# How a nanobody reads one face of a putative rRNA nuclease

## The surface under the binder

The patch covered here has three parts: a strand edge lined with greasy residues and one arginine, a helix that carries a cluster of acidic side chains, and a loop rich in glycine, where much of what a binder can reach is bare backbone. The target is a putative pre-16S rRNA nuclease from Candidatus Magasanikbacteria, and the sequence may be only one domain of it. The binder is a nanobody, a single antibody domain that makes contact mostly through three loops, CDR1 to CDR3.

Target sequence: MNILAIDYGSKNIGLAWVQAGLDVVLPFGRISALSGTGKGRGGVEDVARVIKEEGVGLAVVGLPLGLDGKENENTRRVRSFARELRQAAGIPVKLFDERFTSQAADRLGQGGASRDEKAAMAILETYLGQEKRSGSGPDRL

Starting binder sequence: QVQLVESGGALVQPGGSLRLSCAASGFTVRLNNMRWYRQAPGKEREWVAGMISRVGITSYEDSVKGRFTISRDDARNTVYLQMNSLKPEDTAVYYCNVVPRGLYWGQGTQVTVSS

Computed backbone of the complex, before any changes:
Amino acid sequence: MNILAIDYGSKNIGLAWVQAGLDVVLPFGRISALSGTGKGRGGVEDVARVIKEEGVGLAVVGLPLGLDGKENENTRRVRSFARELRQAAGIPVKLFDERFTSQAADRLGQGGASRDEKAAMAILETYLGQEKRSGSGPDRL
Amino acid sequence: QVQLVESGGALVQPGGSLRLSCAASGFTVRLNNMRWYRQAPGKEREWVAGMISRVGITSYEDSVKGRFTISRDDARNTVYLQMNSLKPEDTAVYYCNVVPRGLYWGQGTQVTVSS
């Protein structure tokens, strides 16, 4: 199945994905979080359109917790986005703790991905790495 | 074979305009996400504008928003970057890029904004 990773920021949304049958995480695009705002979280309709058009079966959204694991305003914003996205797109939406992504972003290097896309790629690389080790996803936090 | 050929770079005065072209072969620009990047001397390559082609969503780096417009011509299989109100800080080599088929780059086209 196609998996889309989402780095949801206040201004910009970074996208990365892996296609079914391929082992490579690729940058997918960048969307303004400020566009299309008429109802709900900015960018929900645009990401839902991407999900539908590209046949995405799972979305993985980075969850920005504080270093102590406590929620903050960014955390709440992302949780609201994920809820609205699930309703609009009709697919599973997983939240993924971004504290696990620290070194993956640095290693994605000088390639053609934007900063926001690199963040999404790091989320997806780390998520897939944890899924391989556990077979059921990350259990440790 | 995927190929991307940028053209249209030139020397222009501040406040001037340019349109860059990215001619694509080996894939269709209608179905593949297209991007413009730039690299100024001594800096890392930075994303400028992008198009999620199948849904027609465009987005821009903050410093170029309102001045630059990404577009495409499906019949010519070409992507454009219309650059208006050019500033000296826009001086760079501009590259186009396609994403869903891997990270493919063109050779770049030089834009110089100087009085």

Residues are numbered sequentially along each chain. Every structure and every outcome below is computed by a structure prediction model; nobody has measured binding, so whether any of these designs really binds is unknown.

In the starting model, the binder's CDR2 lies along the target's helix, with R54 facing E53 and E54 and with V55 and I57 beside R49. CDR1 offers N33 to the backbone of F28 and R35 to G112 and E117. CDR3 rests V99 and L103 on P27. Between the loops, the framework residue Y37 sits against G112 and A113.

Each design below is compared with the parent sequence, meaning the best version so far.

## CDR2 on the acidic helix

Taken alone, the R54V variant is predicted to bind the target much less tightly than the parent sequence, which stays unchanged. In the parent, the binder's R54 forms salt bridges with the target's E53 and E54 and hydrogen-bonds to the backbone of E53. V54 merely leans on E54. A likely reason is charge: valine is neutral and greasy, and cannot answer two acids.

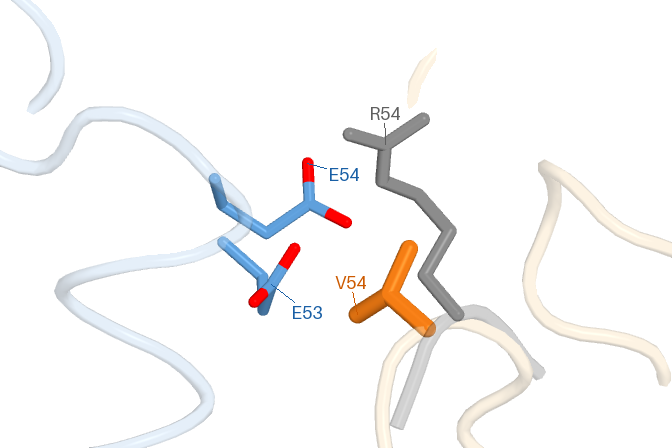
Close-up of R54V beside target residues E53 and E54, with the old side chain in gray, the new one in orange and the target's residues in blue. Only one of the repeated predictions is pictured each time, with dashes for its possible hydrogen bonds; the text goes by what most predictions agree on, which may be fewer bonds.

Bottom line on I57V: poorer predicted binding, so the parent keeps I57. This CDR2 residue packs against the target's I31, D46 and R49. V57 still touches I31 and D46 but no longer R49, and over in CDR3 the binder's L103 loses its contact with P27. Valine is one carbon smaller than isoleucine, and probably fills this spot less well.

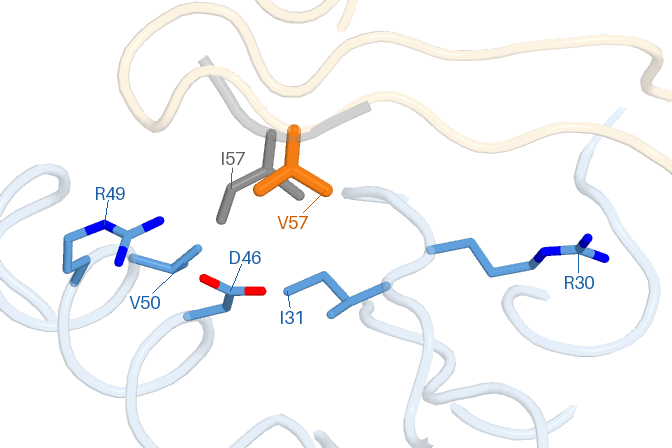
Close-up of I57V with target residues R30, I31, D46, R49 and V50.

## CDR1 by the glycine loop, and back to the helix

The R35L/V99I mutation is predicted to compromise affinity for the target severely, and neither replacement is kept. The binder's R35, in CDR1, hydrogen-bonds to the backbone of G112 and pairs with the acid E117, while V99, in CDR3, packs on P27. The model places neither new side chain with confidence. Greasy leucine may be a poor match for the polar surroundings of E117, but the two replacements came together and the blame cannot be divided.

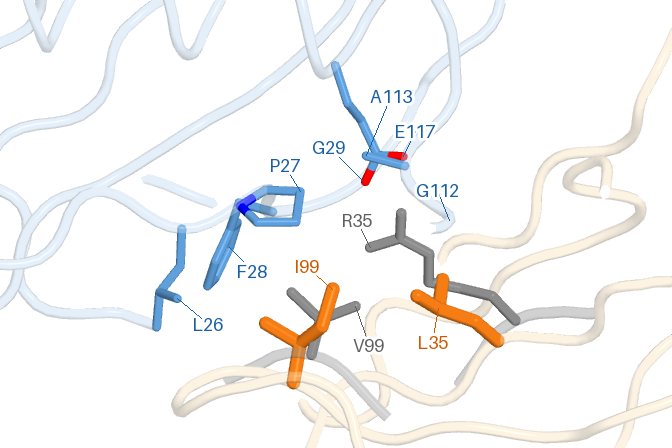
Close-up of R35L and V99I with target residues L26, P27, F28, G29, G112, A113 and E117.

The binder bearing R54D is predicted to underperform the parent sequence by a wide margin, and R54 remains. The position is again the one facing E53 and E54 on the target's helix. Aspartate brings a negative charge to a place that already holds two, so repulsion probably replaces attraction. The model finds no dependable position for D54.

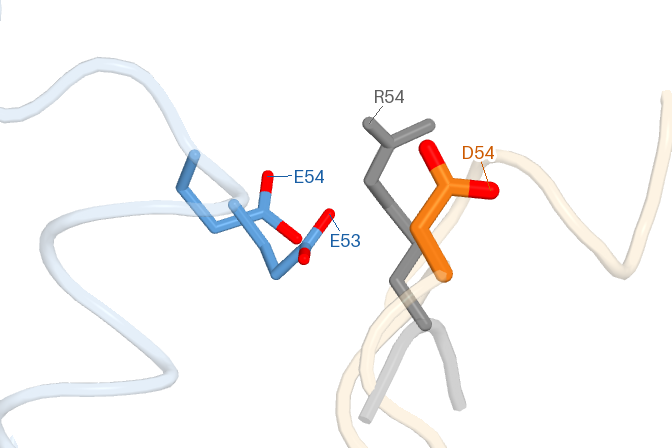
Close-up of R54D with target residues E53 and E54.

## P27, R30 and the middle of CDR3

For the variant L103Q, the log would read: binder predicted to be tighter than the parent sequence. Q103 is carried forward. In CDR3, L103 packs on the target's P27, whereas Q103 only grazes P27, G112 and A113. Those contacts look weaker, so they do not explain the gain by themselves. One possibility is that a polar side chain is more at home than leucine beside the exposed backbone of the glycine loop.

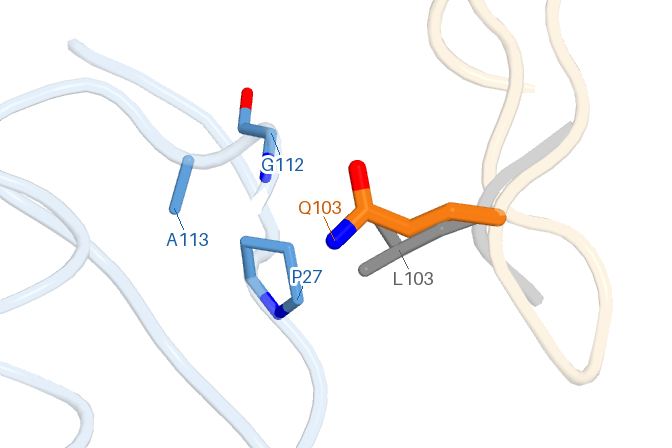
Close-up of L103Q with target residues P27, G112 and A113.

If we introduce R54H/S59F, what we should see, according to the prediction, is much looser binding. The parent, with Q103, stands. R54 gives up its salt bridges with E53 and E54, and S59, also in CDR2, gives up a hydrogen bond to the backbone of R30. Neither H54 nor F59 is placed reliably. Histidine is mostly uncharged at neutral pH, which makes it a weak substitute for arginine here, though the bulky phenylalanine may contribute too.

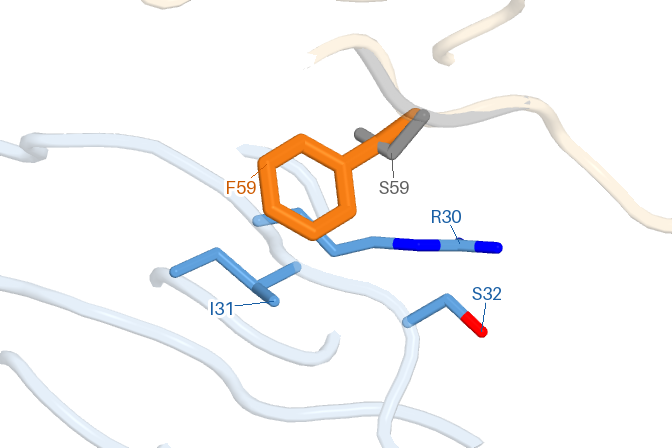
Close-up of S59F, laid onto the earlier design's pose, with target residues R30, I31 and S32.

Taken alone, the P100N variant may well bind the target more tightly than the parent sequence, on the model's prediction, and N100 joins Q103 in the new parent. Position 100 hardly meets the target: P100 brushes Q19, and N100 holds no lasting contact. The changes appear nearby. Y37 now packs on A113 and hydrogen-bonds to its backbone, and Q103 hydrogen-bonds to the backbone of G112, while V99 lets go of P27. Proline is unusually rigid, so asparagine may give CDR3 the freedom to settle differently.

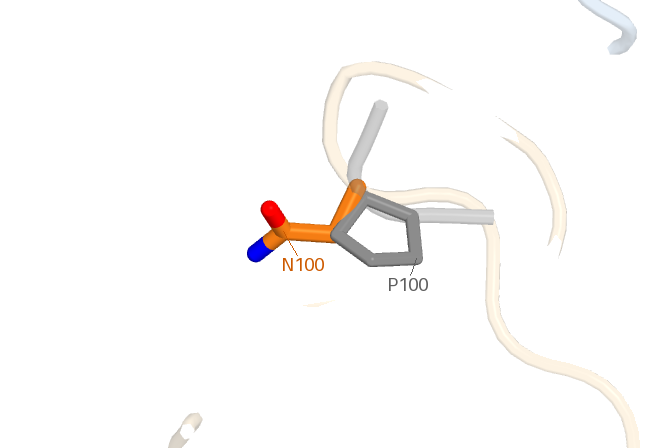
Close-up of P100N, where no target residue is close enough to be drawn.

## Under the loops: positions 35 and 55

Bottom line on R35S/V55I: improved binding, as predicted, and both replacements are carried forward. R35 had packed on P27, bonded to the backbone of G112 and paired with E117; S35 keeps no steady contact at all. In CDR2, V55 touched R49, V50 and E53 and made a backbone hydrogen bond to R49. I55 retains the packing on R49 and V50 only. Elsewhere Y37 gains G111, while Q103 no longer packs on G112. The contacts lost outnumber those gained, so the tally does not explain the result. Isoleucine's extra bulk may suit the greasy V50, but nothing here separates its effect from that of serine.

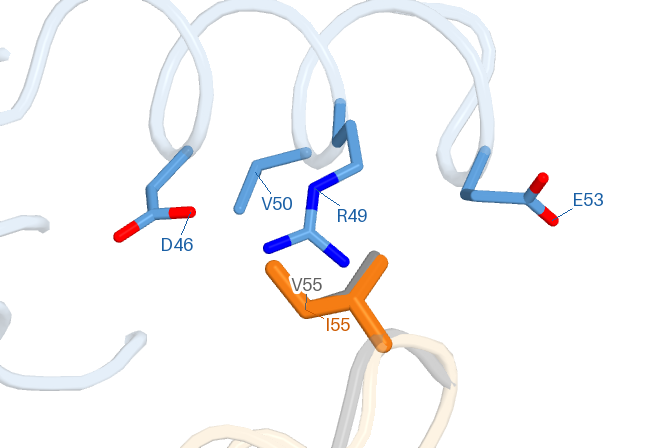
Close-up of V55I with target residues D46, R49, V50 and E53.

## The tip of CDR3 near L22

The R101M mutation is predicted to compromise affinity for the target badly, and the parent keeps R101. This CDR3 arginine packs on the target's L22, a contact that M101 does not hold. The neighborhood shifts as well: V99 moves from L26 to P27 and F28, Y37 trades G111 for a hydrogen bond to the backbone of S114, and S59 stops packing on R30. Methionine is shorter than arginine and has no charge, which may be why it fails to anchor this edge.

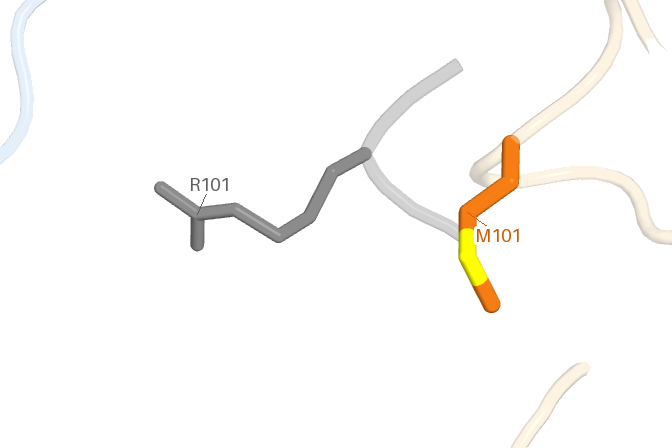
Close-up of R101M, with the old binder laid onto the new pose and no target residue close enough to be drawn.

The binder bearing R101F is predicted to underperform the parent sequence, again by a wide margin, and is not kept. As with methionine, the contact with L22 disappears. V99 again turns to P27 and F28, S59 again loses its packing on R30, and Y37 loses both G111 and its hydrogen bond to A113. A stiff aromatic ring is probably no replacement for arginine's long, flexible, charged chain.

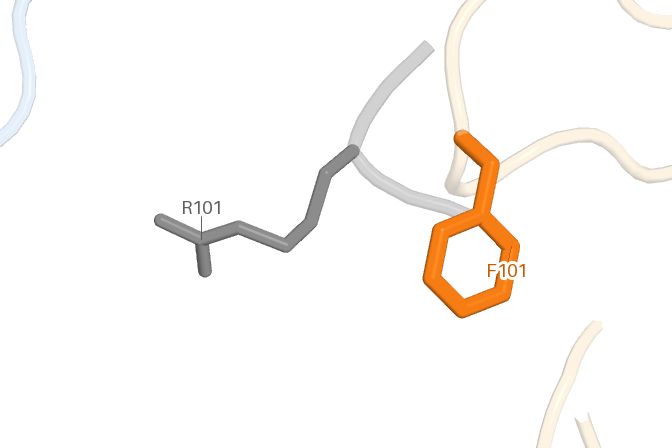
Close-up of R101F, with the old binder laid onto the new pose and no target residue close enough to be drawn.

For the variant G102K, the log would read: binder predicted to be on par with the parent sequence, which is left as it was. G102 sits next door in CDR3 and only skims the target's L26, and K102 does the same. Lysine is long and charged, and likes water, so it probably points away from the target without disturbing much.

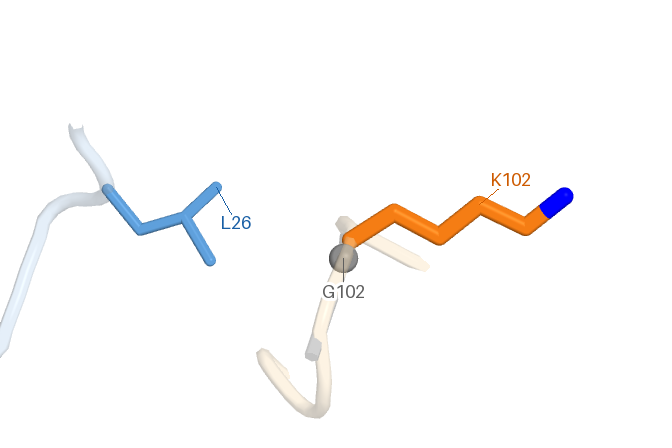
Close-up of G102K with target residue L26.

## CDR2 and CDR3 together

If we introduce R54V/Q103P, what we should see, on prediction, is much looser binding, and the parent is retained. R54 loses its salt bridges with E53 and E54, and Q103 loses its packing on P27 and its hydrogen bond to the backbone of G112. Neither new residue is positioned with confidence. R54V was predicted to be very costly by itself in the starting sequence, so it could account for much of this; what P103 adds is unclear.

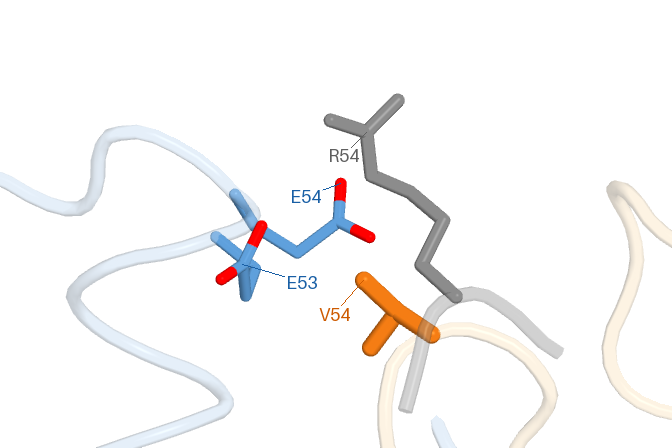
Close-up of R54V in this double variant, with target residues E53 and E54.

Taken as a pair, the R54Y/R101K replacements are predicted to bind the target far less tightly than the parent sequence, so both arginines stay. Y54 only brushes E53, while K101 still packs on L22. There are new contacts, with N33 packing on F28 and S53 hydrogen-bonding to E54, but K65 also ends up near the like-charged R30. The uncharged tyrosine cannot replace arginine's salt bridges, which is the likelier cause, although lysine's share is unknown.

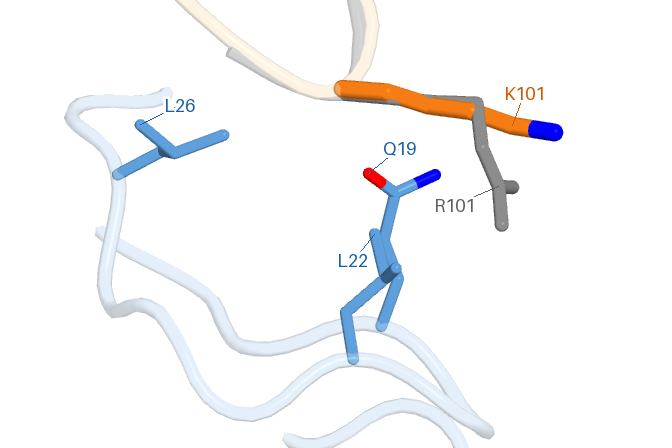
Close-up of R101K with target residues Q19, L22 and L26.

Bottom line on Q103F: much poorer binding, by prediction, and Q103 remains. F103 packs on P27 and G112, so it is hardly short of contact. What goes is the hydrogen bond to the backbone of G112, along with Y37 on G111, S59 on R30 and V99 on L26. A large aromatic ring with no polar group probably crowds a place where glutamine can bond to backbone.

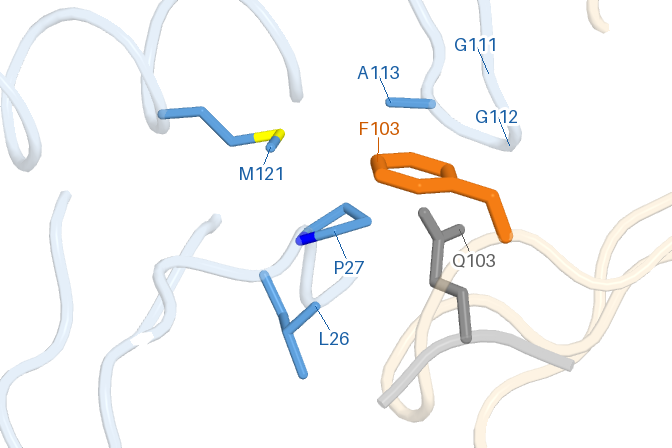
Close-up of Q103F with target residues L26, P27, G111, G112, A113 and M121.

## The strand from F28 to R30

The N33D mutation is predicted to compromise affinity for the target severely, and the parent keeps N33. This CDR1 asparagine hydrogen-bonds to the backbone of F28. Aspartate is almost the same size but negatively charged, and the model finds no reliable place for it. The charge is the plainest suspect, since F28 offers it no partner.

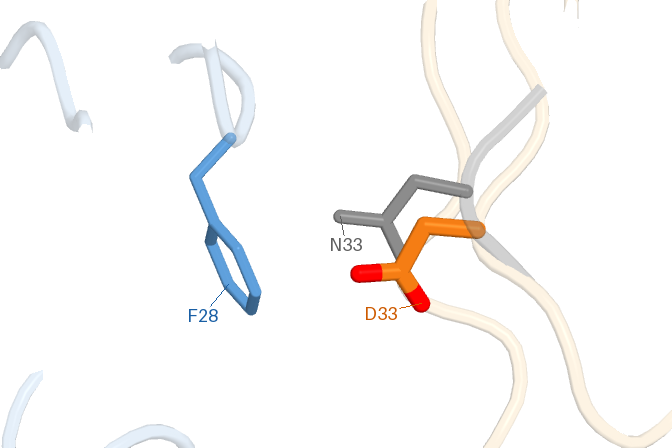
Close-up of N33D with target residue F28.

The binder bearing S59D is predicted to underperform the parent sequence, and S59 stays. On paper D59 looks well connected: it forms a salt bridge with R30, packs on R30 and S32, and hydrogen-bonds to the backbone of S32. It gives up the serine's hydrogen bond to the backbone of R30, and Y37 loses G111. These contacts do not clearly explain the drop, and a new salt bridge evidently does not guarantee a better prediction.

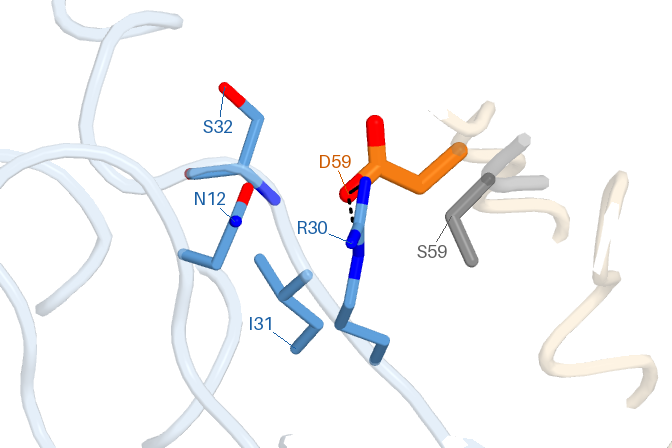
Close-up of S59D with target residues N12, R30, I31 and S32.

For the variant N33P/I55T, the log would read: binder predicted to be much looser than the parent sequence. Neither replacement is kept. P33 packs on F28 but cannot repeat asparagine's side-chain hydrogen bond, a plausible cause. T55 touches R49, V50 and E53, and S53 gains a hydrogen bond to E54, while Y37 loses G111. Threonine's part cannot be separated out.

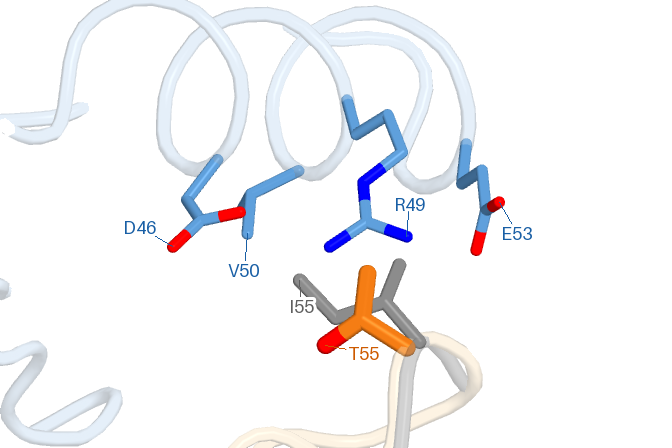
Close-up of I55T with target residues D46, R49, V50 and E53.

## The complex as a whole

The best design overall therefore carries R35S, V55I, P100N and L103Q, and is predicted to bind far more tightly than the starting sequence.

Final binder sequence: QVQLVESGGALVQPGGSLRLSCAASGFTVRLNNMSWYRQAPGKEREWVAGMISRIGITSYEDSVKGRFTISRDDARNTVYLQMNSLKPEDTAVYYCNVVNRGQYWGQGTQVTVSS

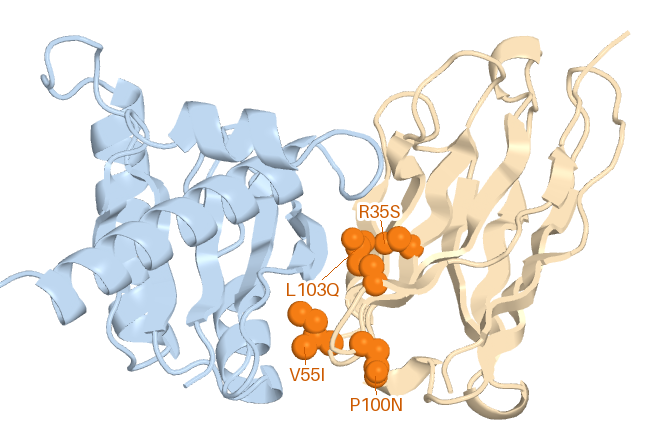
The whole final complex, with the target in pale blue, the binder in pale orange and the side chains that differ from the start as orange spheres.

## What this target wants from a binder

The predictions favor, above all, an arginine at binder position 54, facing E53 and E54. Valine and aspartate each fared far worse there alone, and histidine and tyrosine did so in company. Position 33 favors asparagine, a neutral polar side chain that bonds to the backbone of F28; a negative charge is best avoided.

Position 101 favors arginine against L22 over methionine or phenylalanine, with lysine unresolved. Position 103 favors glutamine, which can reach the backbone of the glycine loop, over leucine or phenylalanine. Position 57 favors the fuller isoleucine over valine. Small, polar serine is preferred to aspartate at 59, and asparagine to proline at 100, while 102 tolerates lysine.

Positions 35 and 55 call for more caution. Serine and isoleucine did well together, so the salt bridge from R35 to E117 seems dispensable in that setting, but neither replacement was tried alone. The broader lesson is to match charge at the acidic helix, keep small or polar groups near exposed backbone, and not to assume that more contacts mean a better binder.